# Substitutions in a minibinder against a cyclophilin-like domain

Target, a cyclophilin TM1367-like domain-containing protein from Rhodocyclales: MDTRSTAMRIRIAWDHGEVFARLDDTPGARAMLAALPLQSTAASRGEEVVLSVPLRVRAGGKTRDDLEPGTVCYWPAGASIALPFGSSAVHHDSGCQVLGRLEDDPRLLRQVRSGHLLTVTLA

Starting minibinder, 93 residues: MTKREELERLVREAAATGDVAALVDFLAEVLAEALDGMSERERRESREFWREEARIALAQLRENPGESLEDLNARHFPLVVADPRFGELVDEQ

Computed backbone of the complex, before any changes:
Amino acid sequence: MDTRSTAMRIRIAWDHGEVFARLDDTPGARAMLAALPLQSTAASRGEEVVLSVPLRVRAGGKTRDDLEPGTVCYWPAGASIALPFGSSAVHHDSGCQVLGRLEDDPRLLRQVRSGHLLTVTLA
Amino acid sequence: MTKREELERLVREAAATGDVAALVDFLAEVLAEALDGMSERERRESREFWREEARIALAQLRENPGESLEDLNARHFPLVVADPRFGELVDEQ
């Protein structure tokens, strides 16, 4: 069975749209998958959307402090998944663990505003 | 008092007073415990984030004052409200 194609794919949806992401096989991504399905309120912060998540421990793995558009990452200091979508990288001083990448055009996330309800499910 | 009950109390107080400082301090402490401590950079980022998240939550409560705090808190502060069994990170080597 090809576990790469479907087991690590998520859908992030709001009232008027959706994007899909493929997650890497990392401890952080597995913790995220274990927390699904999830409904949480978005915050739109400049050129990223952040989505609060109930992750309570640091994931092992690689940490980056600048995130290219289309990256899906876990930001421990914000207890959130960060979803950069703009024209340039977004910076988080304390760092983020990369979980994967969007399969769709990240600019679709521009539609999401602070206070919107996001639903995250296995795809 | 459970952390969920304390969160509800703090949200009610912030809504009544307009002052989110105690709510932000509580959320930052919950996160620091969950992460087994935080650096000064992390603490600064955490407090800035929780202040904005509290502002968003209170604005939604003002727009819908009949909404239960249980529902409001579940979608804004899942770190506190969600079942820990589903939210724990898996640390595999």

The binder's helix 3 runs from target D93 and S94, past W75, to A43 and G115. Helix 2 and the following loop meet target R56–R58 and P76–A79, while helices 4 and 5 reach target S40, T41 and S52–P54.

Structures and outcomes here come from computation, and no affinity is measured. Each mutant carries binder substitutions and is compared with the parent, the best design up to that point.

## Helix 3 and the neighboring helix 2

W50Q is predicted to boost binding. The binder's tryptophan rests on target A79, whereas the smaller glutamine only grazes target G78. Binder F49 gains contact with target R45, and binder E53 a hydrogen bond to target S52, although two hydrogen bonds elsewhere disappear. Removing the bulky ring may let helix 3 settle more favorably. This mutant becomes the parent.

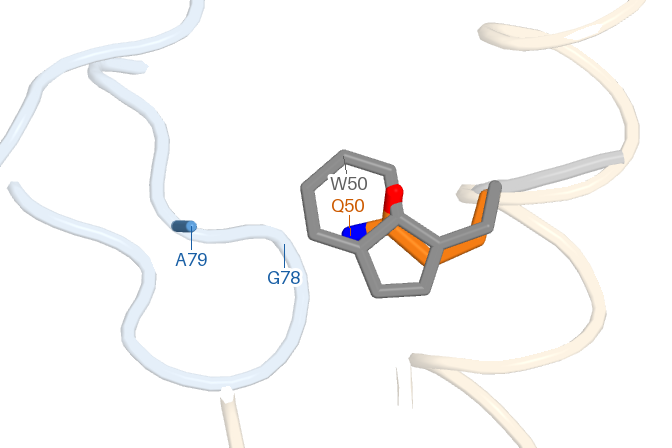
W50Q beside target G78 and A79, with the old side chain gray, the new one orange and target residues blue. Throughout, dashed lines are the polar contacts of just the one model drawn; a bond that most other predictions lack is treated as absent in the text.

With R41S and E53Q together, predicted affinity is about the same. The serine gives up packing on target D93, and the glutamine loses the hydrogen bond to target S52. A new salt bridge from binder R44 to target D93 may compensate. The parent is retained.

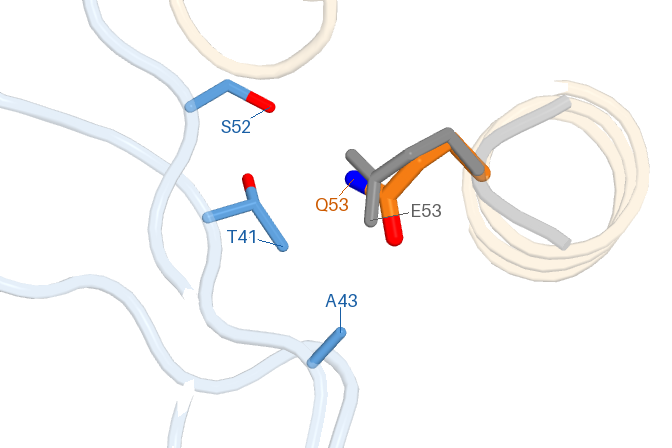
E53Q with target T41, A43 and S52.

Computed binding goes down sharply with Q60L. The parent's glutamine, on helix 3, lies against target G115, but leucine finds no lasting contact. The binder shifts, losing contacts with target R56, R58 and A77. This edge of the site probably suits a polar side chain that can reach the exposed backbone.

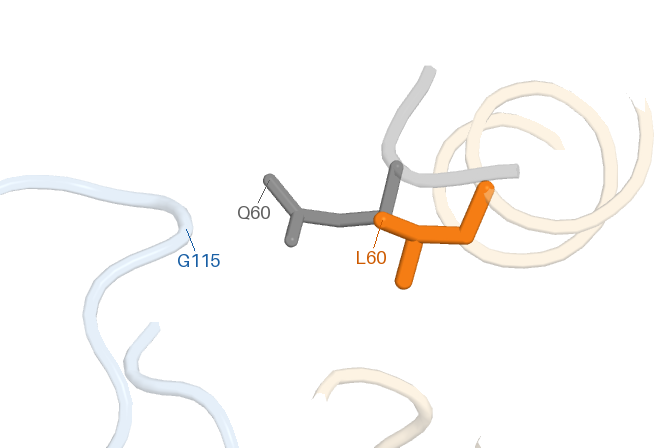
Q60L near target G115.

E45K lowers predicted affinity by a large margin. The binder's glutamate hydrogen-bonds to target W75 and S94 and to the backbone of target D93 and S94, despite lying near the negative charge of D93. Lysine trades all of this for a salt bridge with that aspartate. The hydrogen-bond network appears to be worth more than the matched charges.

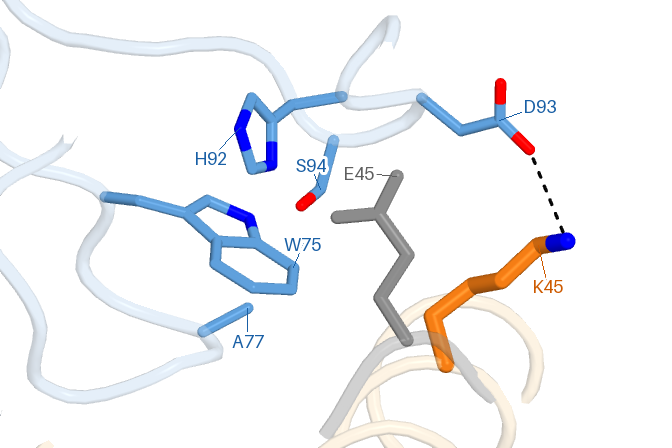
E45K among target W75, A77 and H92–S94.

The pair L31R and E45Q is predicted to diminish binding. On helix 2, arginine keeps the leucine's contacts with target A77 and A79 and adds hydrogen bonds to the backbone of target A77 and G78. Glutamine still bonds to target S94, but loses the bonds to target W75 and the nearby backbone. The thinner network is a plausible cause, though L31R could also contribute. The parent still carries only W50Q.

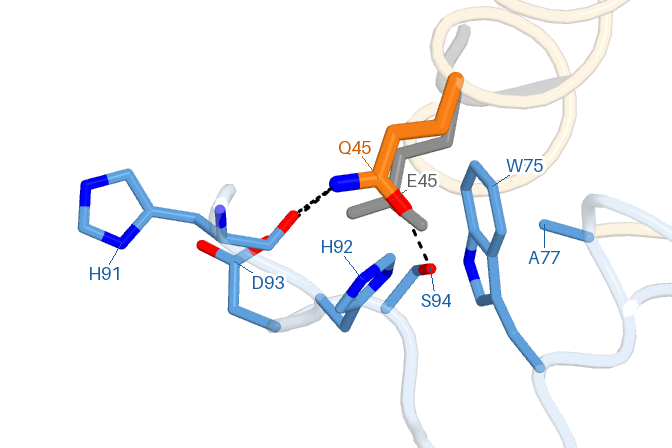
E45Q among target W75, A77 and H91–S94.

## The loops and helical contacts around target P54 and P76

Predicted affinity increases with L35Q and R55E. In the loop after helix 2, the leucine packs against target R56, R58 and P76. Glutamine forms hydrogen bonds to target Y74 and the backbone of target P76, satisfying polar groups that a leucine side chain cannot. Binder position 55 has no stable target contact in either form, so L35Q is the likelier source, although it is not tested alone. Both are carried forward, in a model where binder E53 no longer bonds to target S52.

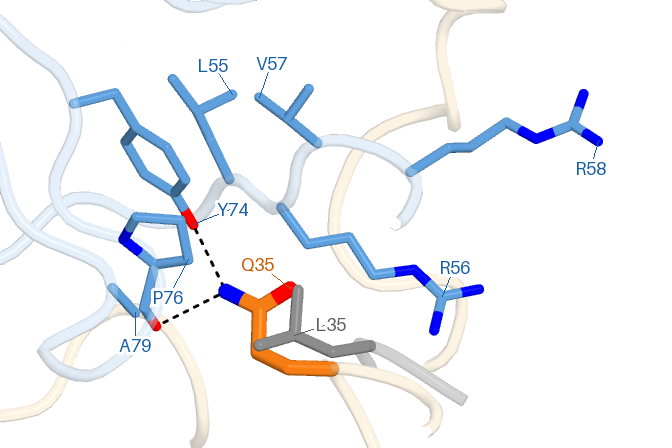
L35Q with target L55–R58, Y74, P76 and A79.

P78D is predicted to diminish binding greatly. The proline on binder helix 5 sits against target S52, V53 and P54, and aspartate keeps none of these contacts. New packing by binder L79 does not make up the loss. A compact nonpolar ring presumably fits this patch better than a charge that favors water, and it may also hold the helix in shape.

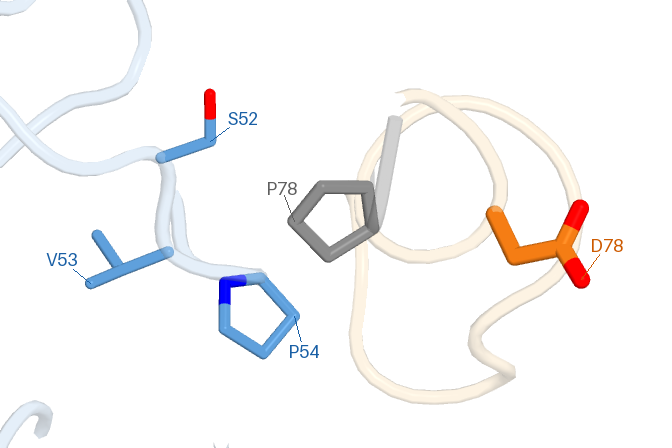
P78D next to target S52, V53 and P54.

For S46L combined with F86E, predicted affinity is far lower. The serine on helix 3 hydrogen-bonds to the backbone of target A77, while leucine only packs there. Binder F86, in a loop, lightly touches target P54 and R56, and glutamate has no stable contact. The hydrogen bonds from binder Q35 to target Y74 and binder E45 to target W75 also vanish. Crowding by the leucine is one possibility, but the two substitutions cannot be separated.

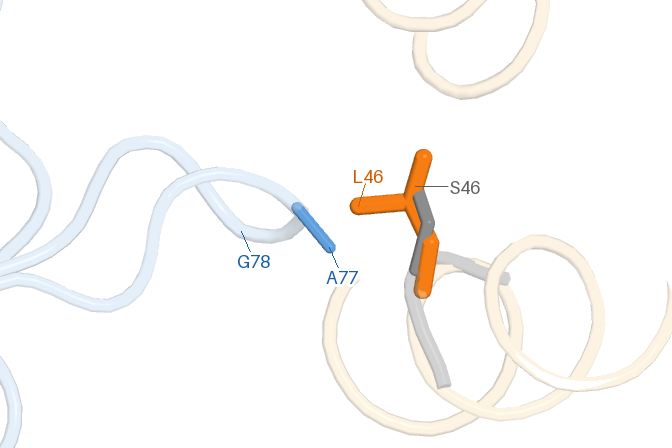
S46L beside target A77 and G78.

## Charged and polar positions on helices 1, 3 and 4

Computed binding goes down steeply when E42L is paired with E52Q. In the parent, binder E42 lies against target A77 and S94, and binder E52 forms a salt bridge with target R45. The mutant removes both negative charges from helix 3 and cannot be placed reliably on the target, so its contacts offer no explanation.

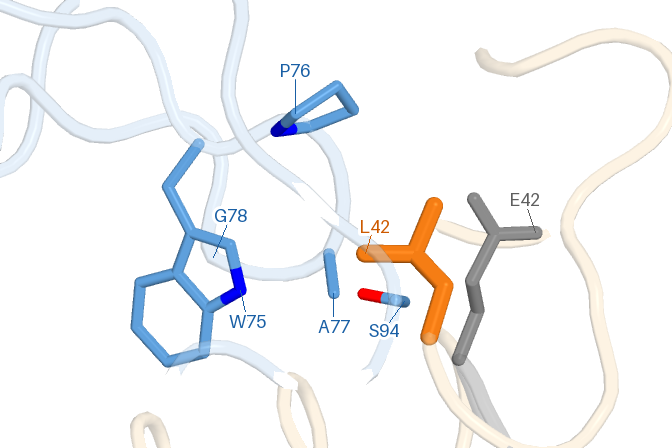
E42L, laid onto the parent's pose, with target W75–G78 and S94.

The single substitution E52R also brings a large decrease in predicted affinity. It replaces the salt bridge to target R45 with two positive charges close together. Binder F49 loses its packing on that arginine, and binder I56 its contact with target S114. Repulsion is the likely cause.

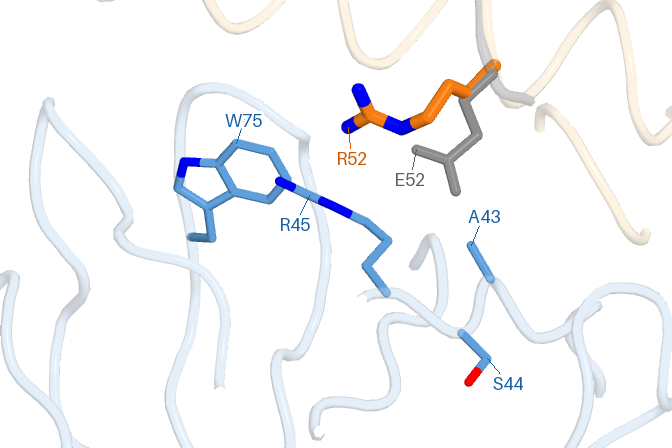
E52R facing target A43, S44, R45 and W75.

K3R leaves computed binding essentially unchanged. Neither residue at this helix 1 position makes a lasting contact with the target, and the charge is conserved. The parent remains the design with W50Q, L35Q and R55E.

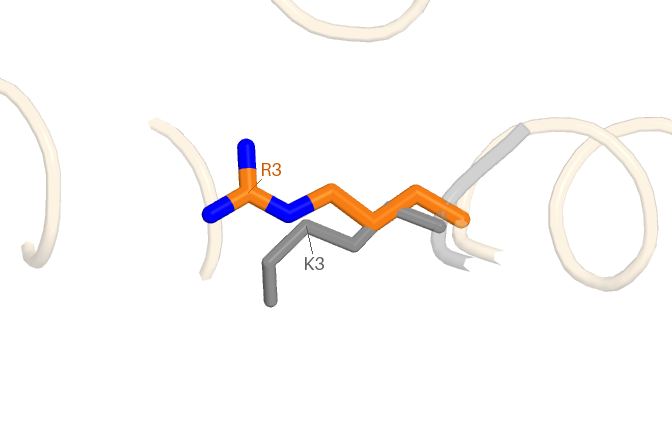
K3R, with no target residue close enough to be drawn.

With E53K and H76N, predicted affinity is higher. Binder E53 only brushes target A43 and S52, whereas the longer lysine hydrogen-bonds to S52. On helix 4, asparagine preserves the histidine's packing and hydrogen bond with target T41. Binder Q60 now bonds to that threonine as well, while binder R75 loses a backbone hydrogen bond to target S40. The added polar contacts may explain the gain, which cannot be assigned to either substitution alone. This mutant is the new parent.

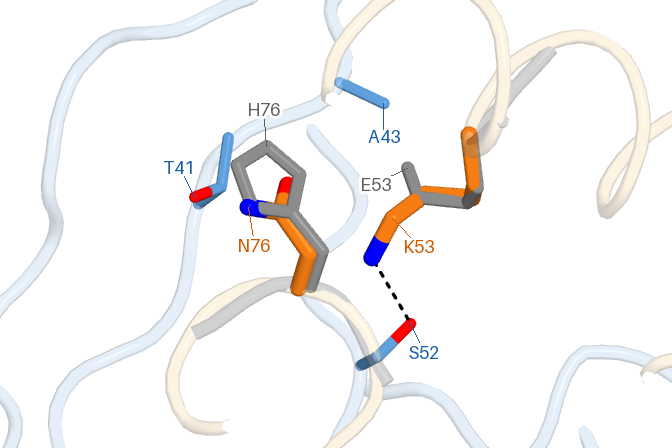
E53K and H76N with target T41, A43 and S52.

## The surface facing target R45, A77 and S94

Predicted affinity holds steady with M38L. The methionine, in the loop before helix 3, makes only glancing contact with target R58 and A77, and leucine keeps a similar contact with R58. The position seems peripheral, and the substitution is not kept.

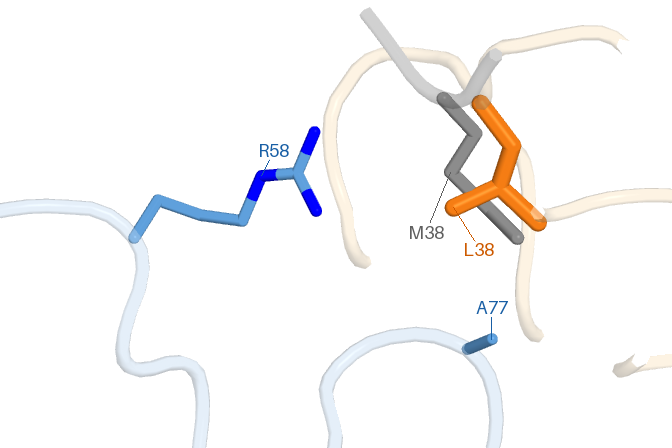
M38L near target R58 and A77.

S46G has no clear effect on computed binding. Glycine lacks the serine's hydrogen bond to the backbone of target A77, so that bond appears dispensable. If position 46 contributes to the loss with S46L and F86E, the bulk of leucine is therefore the more likely reason. The parent keeps serine.

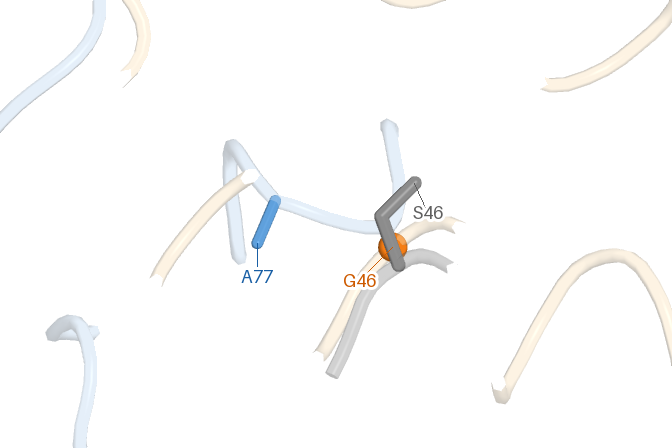
S46G beside target A77.

E52M is predicted neither to boost nor to diminish binding. Methionine gives up the salt bridge with target R45, but still packs along that arginine and also reaches target A43. Taken with E52R, this suggests that packing can stand in for the ion pair, while a positive charge is poorly tolerated. Glutamate stays in the parent.

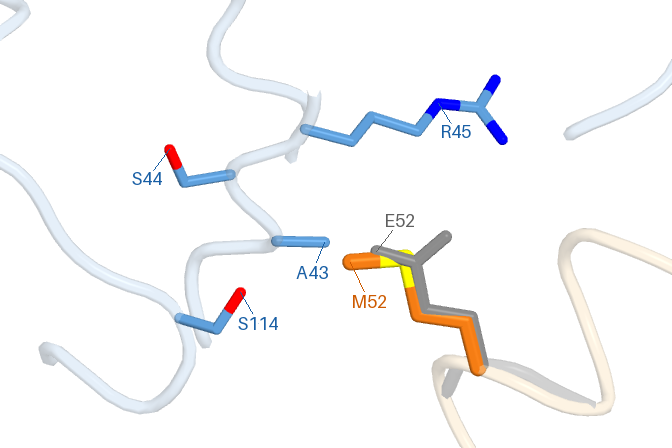
E52M with target A43, S44, R45 and S114.

The R41Q mutant matches the parent in predicted affinity and does not replace it. Glutamine retains the arginine's packing on target S94 and adds contact with target D93. As the earlier mutant containing R41S also suggests, this position seems not to need a positive charge.

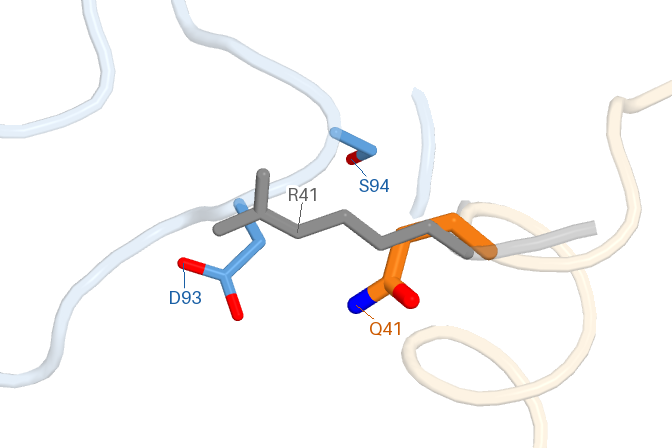
R41Q next to target D93 and S94.

Computed binding stays about level with L31M. Leucine covers target A77, G78 and A79, and methionine keeps contact with both alanines. Either nonpolar side chain appears adequate for this patch of small residues, and leucine is retained.

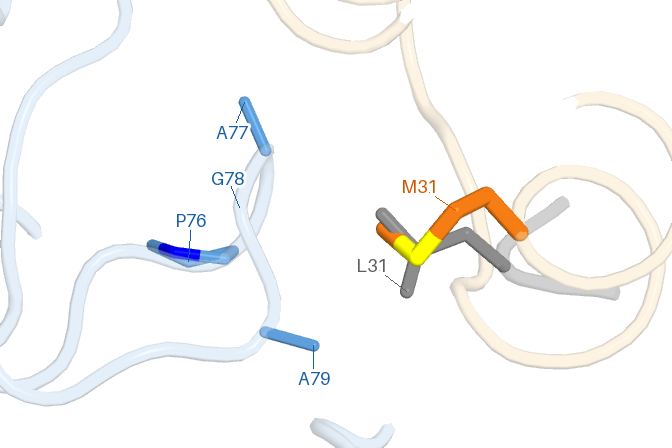
L31M against target P76–A79.

Combining F49Y with A82E makes little difference to predicted affinity. Tyrosine keeps the phenylalanine's packing on target R45, V50, W75 and G78 and adds hydrogen bonds to target S52 and S80. Glutamate, like the alanine, contacts target P54. Binder R85 gains backbone hydrogen bonds to target P54 and R56, while binder Q60 loses its bond to target T41. The contacts do not explain why the extra bonds bring no net gain, and neither substitution is adopted.

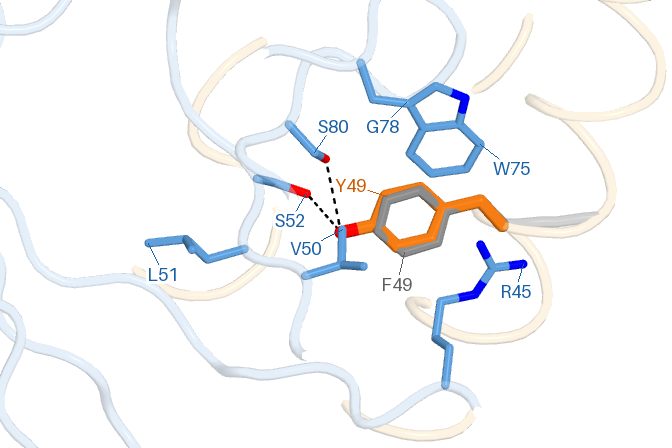
F49Y among target R45, V50–S52, W75, G78 and S80.

## The resulting interface

The best design carries L35Q, W50Q, E53K, R55E and H76N. Its predicted affinity is far higher than that of the starting binder, and its interface is modelled with confidence.

Final sequence: MTKREELERLVREAAATGDVAALVDFLAEVLAEAQDGMSERERRESREFQREKAEIALAQLRENPGESLEDLNARNFPLVVADPRFGELVDEQ

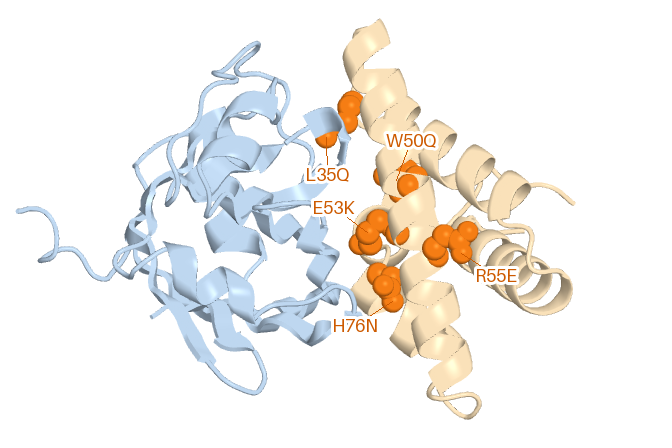
The final complex, with the target pale blue, the binder pale orange and side chains that differ from the start as orange spheres.

The predictions favor a binder that surrounds a few nonpolar contacts with well-placed hydrogen bonds. The clearest preferences are for glutamate at binder position 45, bonding to target W75 and S94, glutamine at 60, near target T41 and G115, and proline at 78, against target S52–P54. An aromatic ring at binder position 49 and leucine or methionine at 31 cover the surface around target W75–A79. Glutamate or methionine at 52 suits target R45, and glutamine does better than tryptophan at 50.

With less certainty, because they enter in pairs, the predictions also favor glutamine at binder position 35 for target Y74 and P76, lysine at 53 for target S52, and asparagine at 76 for target T41. Binder E42, which forms a salt bridge with target R58 in the final model, is best left in place, and position 46 is safest kept small. Positions 3, 38 and 41 tolerate the changes tried.

The substitutions to avoid, on these predictions, are a positive charge at binder position 45 or 52, leucine at 60 and aspartate at 78.